Designing a minibinder against an Arcicella LytTr domain

The surface that the binder covers on this LytTr DNA-binding domain-containing protein from Arcicella is made of strands and neighbouring loops. It offers exposed strand backbone, aromatic and aliphatic side chains, and several positively charged residues. The binder is a 65-residue miniprotein with two helices. All structures and binding outcomes here come from a computer model, and none has been measured experimentally.

Target sequence: MNSSTFPVVFVKNNQLLLYKEKLKISISEIILLEAHKNYTCLYICNGKRLVVPKTLKLFEDLLINHKFYRIHRTFLINYAHLKNYNADLGEVYLTQNIKAVASRRRKLDFEVQINYLS

Starting binder, the first running best: MIEKESIEEIIKSIEDNVDFFADVIELFRENGGKSPELARQYRRDLAAIFAFIADLIKELEKKLQ

The predicted pose of the binder on its target:
């Protein structure tokens, strides 16, 4: 019987749902996800940070159709929050004064994904 | 990389994660006895949330200096 759902992260109605929906996070409010050894830190609107003890890869896969881009082994960014991009330095400027740097290996893929024209 | 959060924003983050921790504790109590594998998963999840709360408290300490 599969009527009981254990703590799995899934997407429904533009929200990330965790822990039998005890935690609901609006996808549009997520600015950036940062990998740590044992958890992923979500940077959310209004200066909030929330931890989810799941890998960044899990979120990358769940958000594949929501314009989130893996720009670094430790950063997954939301294109909806992109304010500016310095291609020479690989610097991504997001809302709420958040800055992230793309790795050399991922920079070109990111530029293709967002149709960047220098 | 990240601009400095205010003392109030750090406190709010601590409060939100403490509330989340408490919710996961309740789920652990309700479900942790169903299998050893599930119990270990809840234990690891709670440990990770607690570690993050501890990190936020360290950030608050630095902010108050």
């Amino acid at each position: 019987m599969n009527s009981s759902t254990f703590p799995v992260v899934f997407v429904k109605n533009n929200q990330l749902l965790l822990y039998k929906e005890k935690l609901k996070i609006s996808i549009s409010e997520i600015i950036l996800l940062e990998a740590h050894k044992n958890y992923t830190c979500l940077y959310i609107c209004n200066g909030k940070r929330l931890v989810v003890p799941k890998t960044l890869k899990l979120f990358e896969d769940l958000l594949i159709n929501h314009k989130f881009y893996r720009i670094h082994r430790t950063f997954l960014i939301n294109y909806a929050h992109l304010k500016n991009y310095n291609a020479d330095l690989g610097e991504v400027y997001l809302t709420q004064n958040i800055k992230a740097v793309a790795s050399r290996r991922r920079k070109l893929d990111f530029e293709v994904q967002i149709n960047y024209l220098s | 990389m990240i601009e400095k959060e205010s003392i109030e924003e750090i406190i709010k983050s601590i409060e939100d994660n403490v509330d989340f921790f408490a919710d996961v504790i309740e789920l652990f109590r309700e479900n942790g006895g169903k299998s050893p594998e599930l119990a270990r998963q809840y234990r690891r999840d709670l440990a990770a949330i607690f570690a993050f709360i501890a990190d936020l408290i360290k950030e608050l300490e630095k902010k108050l200096q």

What happens when E26Y in the binder's first helix is combined with F52H in its second? The result is a large predicted loss, and both are dropped. Binder Glu26 has no stable partner on the target, whereas Phe52 rests against the target's Tyr39, Cys41, Arg49, Leu50 and Val51. A smaller, more polar histidine plausibly suits this mostly hydrophobic patch poorly, but the mutant cannot be placed reliably and the two effects cannot be separated.

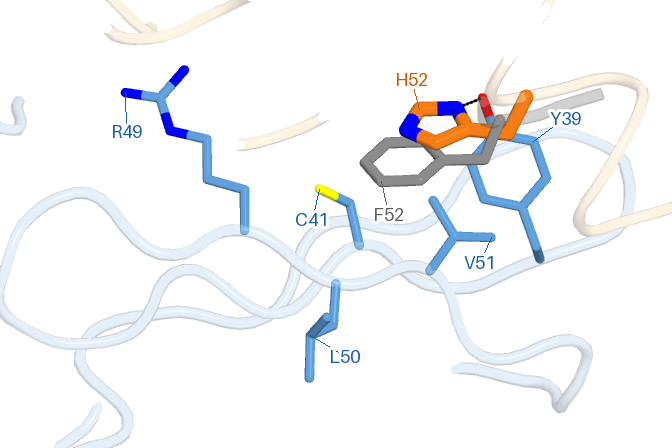
F52H is shown with the old side chain in gray, the new one in orange, and target Tyr39, Cys41, Arg49, Leu50 and Val51 in blue. In every panel, a dashed line is a polar contact in that particular model; the text counts only contacts that most of the models share.

How does F20M, in the first helix, fare? Predicted binding is about the same, so the starting design stays. Binder Phe20 lies against target Tyr19 and Leu23. Methionine keeps these partners and also reaches target Leu50 and Val51, while binder Leu27 loses touch with target Lys20. A flexible hydrophobic chain can apparently stand in for the ring.

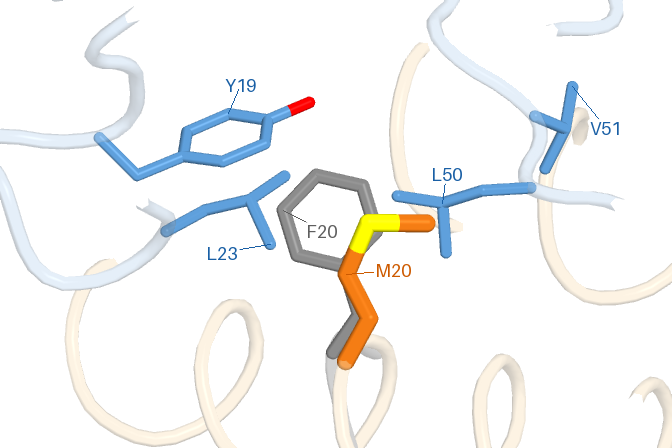
F20M is shown with target Tyr19, Leu23, Leu50 and Val51.

What does E5D do in the binder's opening loop? It makes no appreciable difference to predicted binding and is not kept. Binder Glu5 both leans on target Arg49 and forms a salt bridge with it. The shorter aspartate retains only the salt bridge, suggesting that the extra packing matters little.

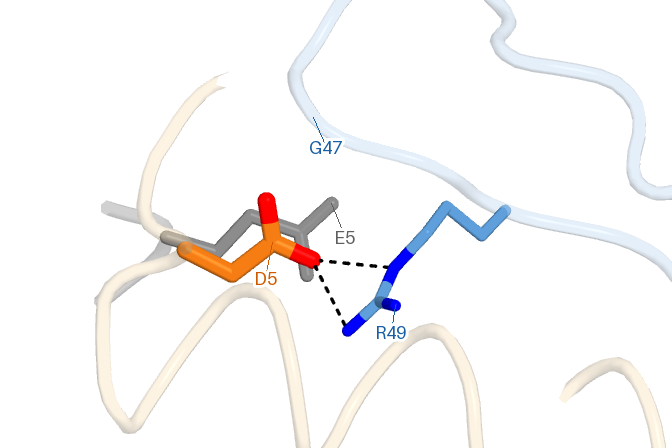
E5D is shown with target Gly47 and Arg49.

What follows from E26P in the first helix? The prediction holds level, and the running best is unchanged. Neither side chain engages the target consistently. Elsewhere, binder Met1 meets target Phe75, and binder Glu30 forms a salt bridge with target Lys20. Proline usually strains a helix, but no net cost shows here.

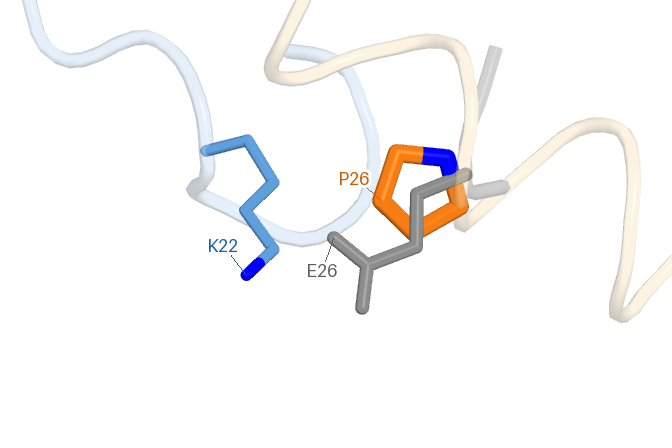
E26P is shown with target Lys22.

How does the binder respond to V24A, also in the first helix? This mutation is predicted to impair binding and is discarded. Binder Val24 sits against target Tyr19, and with alanine the model finds no dependable arrangement of the complex. A lone methyl group is probably too short to cover the tyrosine ring as the branched valine does.

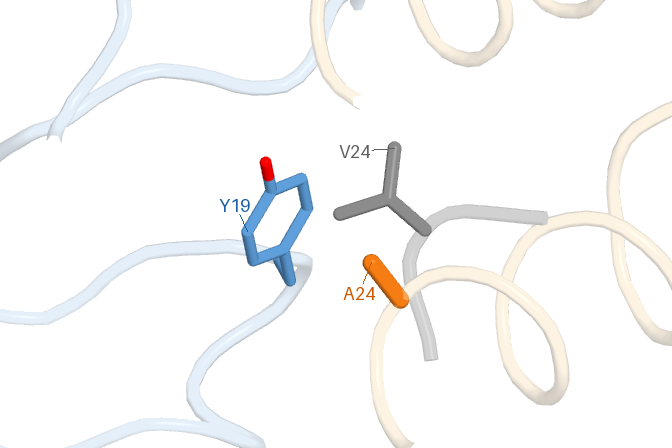
V24A is shown with target Tyr19.

What comes of pairing I10Y in the first helix with F52M in the second? The pair brings a large predicted loss and is set aside. Binder Ile10 only grazes target Arg49, while Phe52 covers the patch around target Tyr39 and Val51. The mutant's position is uncertain, and either the added bulk of tyrosine or the loss of the phenyl ring could be responsible.

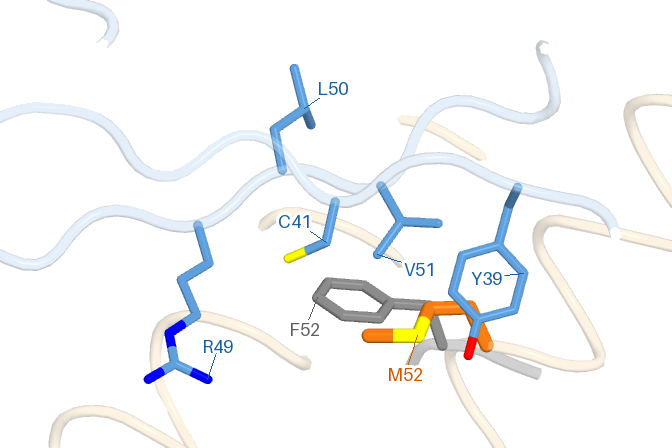
F52M is shown with target Tyr39, Cys41, Arg49, Leu50 and Val51.

What about E26D together with F52Y? They are predicted to impair binding, so neither is carried forward. Binder Glu26 has no lasting contact to lose, and tyrosine preserves the ring of Phe52 while adding a hydroxyl. That polar group may be hard to accommodate against the target, but there is no trustworthy structure to check, and aspartate could also weaken the first helix.

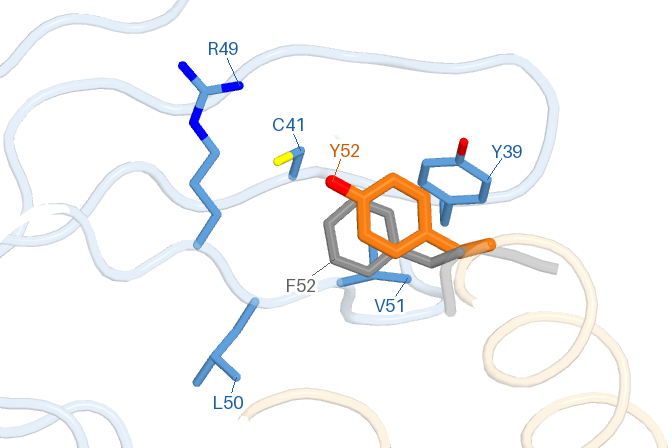
F52Y is shown with target Tyr39, Cys41, Arg49, Leu50 and Val51.

What is the effect of L46E in the second helix? Predicted binding hardly moves, and the leucine stays. Binder position 46 makes no persistent target contact with either side chain, which may explain why it accepts a charge. A salt bridge appears between binder Asp16 and target Lys48, and binder Phe20 reaches target Pro53, without net benefit.

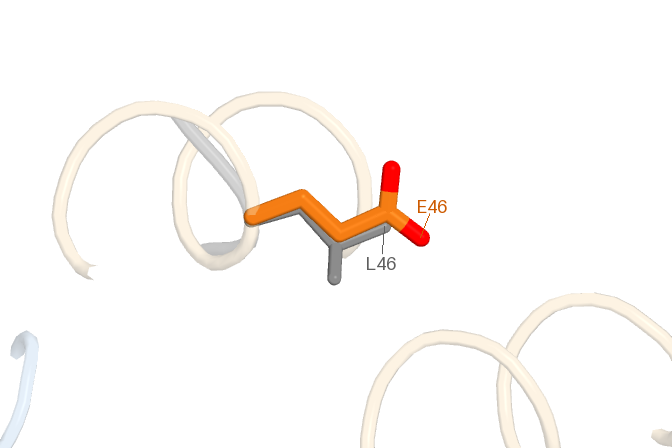
L46E is shown with no target residue near enough to be drawn.

How does N17Y, midway along the first helix, turn out? It is roughly neutral in the prediction and is not adopted. Binder Asn17 hydrogen bonds to the backbone of target Arg49 and Val51 and touches Leu50, whereas tyrosine bonds to and rests against Val51 alone. The binder shifts, bringing its Phe20 and Ala48 onto target Pro53, while its Glu3, Glu5 and Glu9 stop packing against target Asn97, Arg49 and Gly47, respectively. These changes may offset one another.

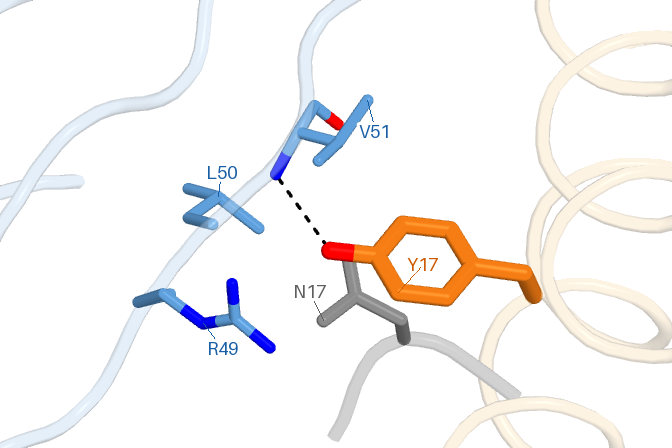
N17Y is shown with target Arg49, Leu50 and Val51.

What happens with F52H and E59I, both in the second helix? This mutant gives a predicted loss and is rejected. Isoleucine cannot make the salt bridge that binder Glu59 forms with target Arg49, and histidine again puts a polar ring where Phe52 meets the target's hydrophobic patch. Either could contribute, and the complex is modelled too uncertainly to say more.

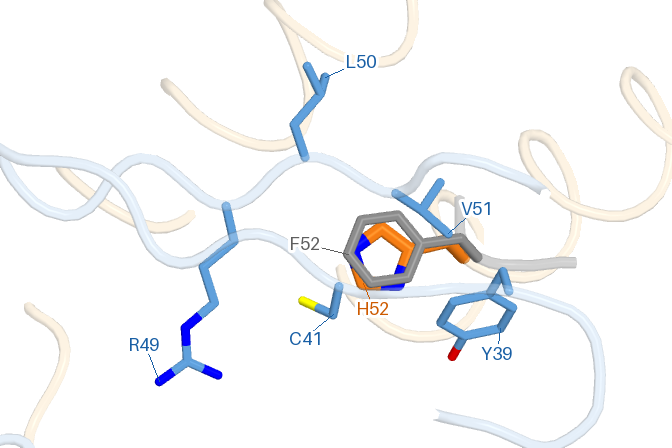
F52H is shown with target Tyr39, Cys41, Arg49, Leu50 and Val51.

What does L56Y do in the second helix? It produces a large predicted gain and becomes the running best. Binder Leu56 only brushes target Arg49, and the tyrosine only brushes target Tyr39, so its own contacts do not explain the result. The binder does shift, however: its Asn17 and Phe21 settle against target Val51, and its Phe20 against target Pro53. Its Glu3, Glu5 and Glu9 give up their packing with target Asn97, Arg49 and Gly47. Better seating around target Val51 is a possible cause, although N17Y brings several of the same changes without a gain.

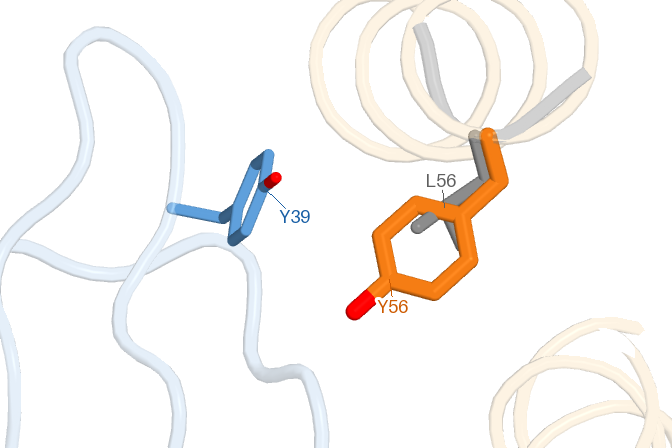
L56Y is shown with target Tyr39, the old binder being laid onto the new pose.

With L56Y in place, how do S13Y and L27Q in the first helix fare? They are predicted to impair binding severely, and both are dropped. In the running best, binder Ser13 just skims target Arg49, while binder Leu27 lies along target Tyr19 and Lys20. Glutamine may weaken that nonpolar contact, or tyrosine may crowd the target strand, but the model cannot position this mutant with confidence.

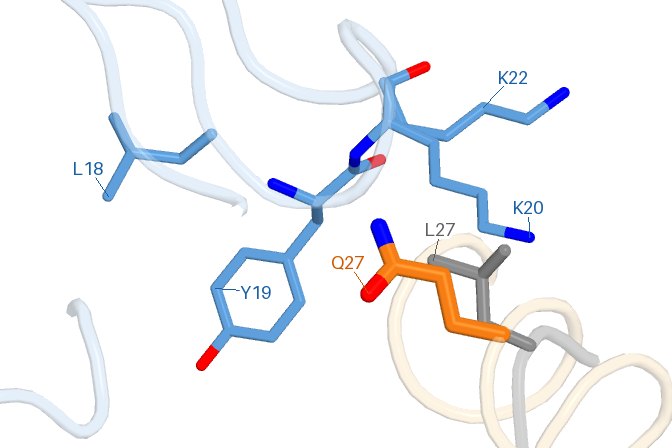
L27Q is shown with target Leu18, Tyr19, Lys20 and Lys22, the mutant being laid onto the earlier design's pose.

What does F52M do as the only change to the running best? It causes a large predicted loss, so phenylalanine stays. Binder Phe52 now rests on target Tyr39 and Val51, and with methionine no reliable complex emerges. This mutant isolates position 52 and suggests that hydrophobicity alone is insufficient there: the site seems to need a flat, rigid ring.

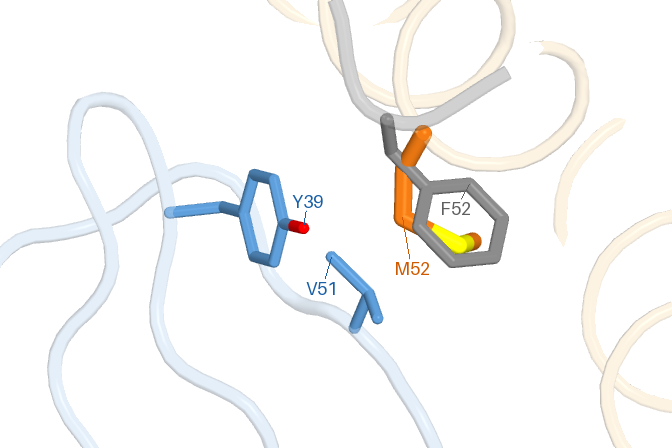
F52M is shown with target Tyr39 and Val51.

What results from N31E in the first helix plus Q41E in the second? Together they are predicted to improve binding, and both join L56Y in the running best. Binder Asn31 hydrogen bonds to target Lys20, whereas Glu31 lies along that lysine and forms a salt bridge with it. Binder Gln41 has no regular partner, but Glu41 touches target Phe6. Binder Ile49 also replaces Ala48 against target Pro53, and binder Ala51 leaves target Asn38. Charge pairing is a plausible explanation, though neither mutation is tested alone.

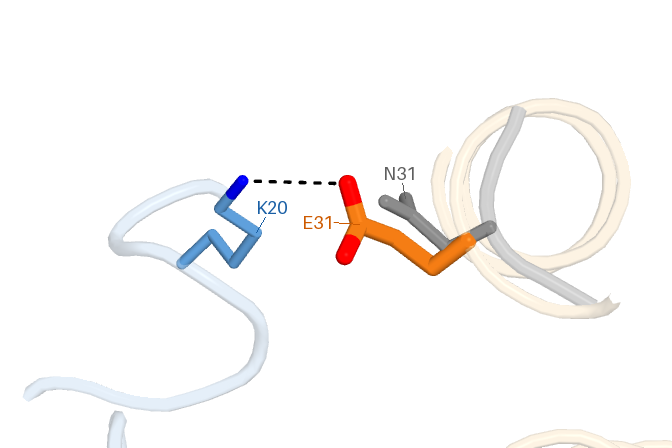
N31E is shown with target Lys20.

How does this design take F20L in the first helix with Y42H in the second? A large predicted loss follows, and the pair is discarded. Binder Phe20 spans target Tyr19, Leu23 and Pro53, while binder Tyr42 has only glancing contact with target Phe6 and Tyr19. Since methionine is tolerated at position 20 in the starting design, leucine may lack the necessary reach or flexibility. The histidine could also be responsible, and the mutant's placement is unresolved.

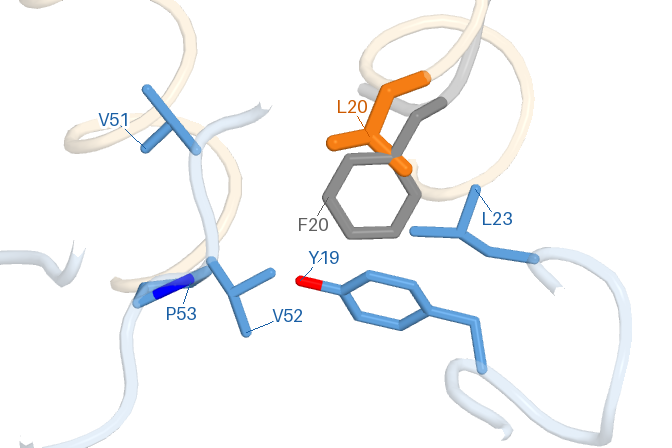
F20L is shown with target Tyr19, Leu23, Val51, Val52 and Pro53.

What is the effect of S13H in the first helix? Predicted binding is essentially unchanged, and the serine is retained. Binder Ser13 has no consistent target contact in the running best, whereas histidine rests against target Arg49 and hydrogen bonds to it. Binder Ala48 and Ala51 regain target Pro53 and Asn38, respectively, and binder Asp55 hydrogen bonds to target Tyr39. Added contacts evidently do not guarantee a predicted gain.

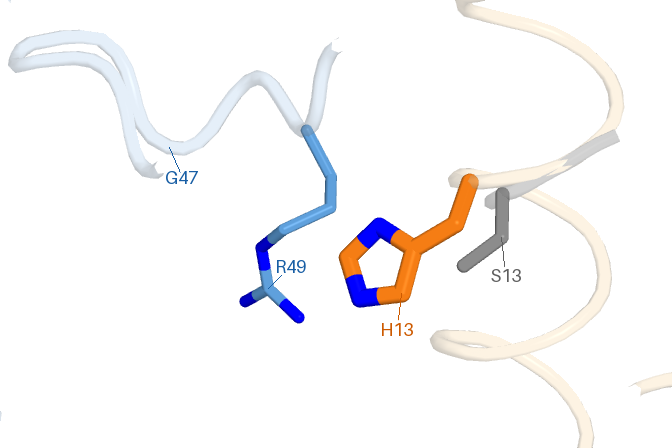
S13H is shown with target Gly47 and Arg49.

The best design overall carries N31E, Q41E and L56Y, and shows a large predicted gain over the start, with a confidently modelled interface.

Final binder sequence: MIEKESIEEIIKSIEDNVDFFADVIELFREEGGKSPELAREYRRDLAAIFAFIADYIKELEKKLQ

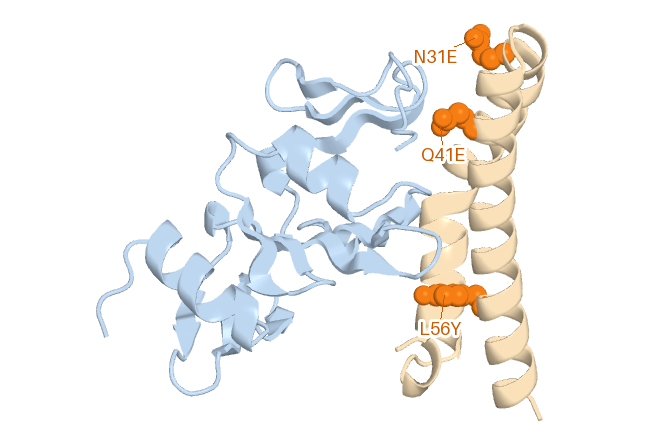
The whole final complex is shown with the target in pale blue, the binder in pale orange, and the side chains that differ from the start as orange spheres.

Against this target, the predictions favor a hydrophobic centre with well-matched shapes. They favor phenylalanine at binder position 52, against target Tyr39 and Val51, and valine over alanine at position 24, against target Tyr19. Binder position 20 suits a long-reaching nonpolar side chain, either phenylalanine or, in the starting design, methionine. Binder Leu27 extends the cover over target Tyr19, and binder Asn17 hydrogen bonds to the target's strand backbone, although tyrosine is tolerated there in the starting design. Tyrosine at binder position 56 is strongly favored over leucine, perhaps through its effect on how the helices sit.

Around that centre, the favored design pairs acids with the target's basic residues: binder Glu5 with Arg49, binder Glu31 with Lys20, and binder Asp45 with Lys54. The predicted benefit of binder Glu31 is seen only together with Glu41. The predictions argue against shrinking binder Val24 or replacing Phe52, where methionine loses alone and histidine and tyrosine lose in every pair tried. They also disfavor S13Y with L27Q and F20L with Y42H, without showing which member of each pair is at fault.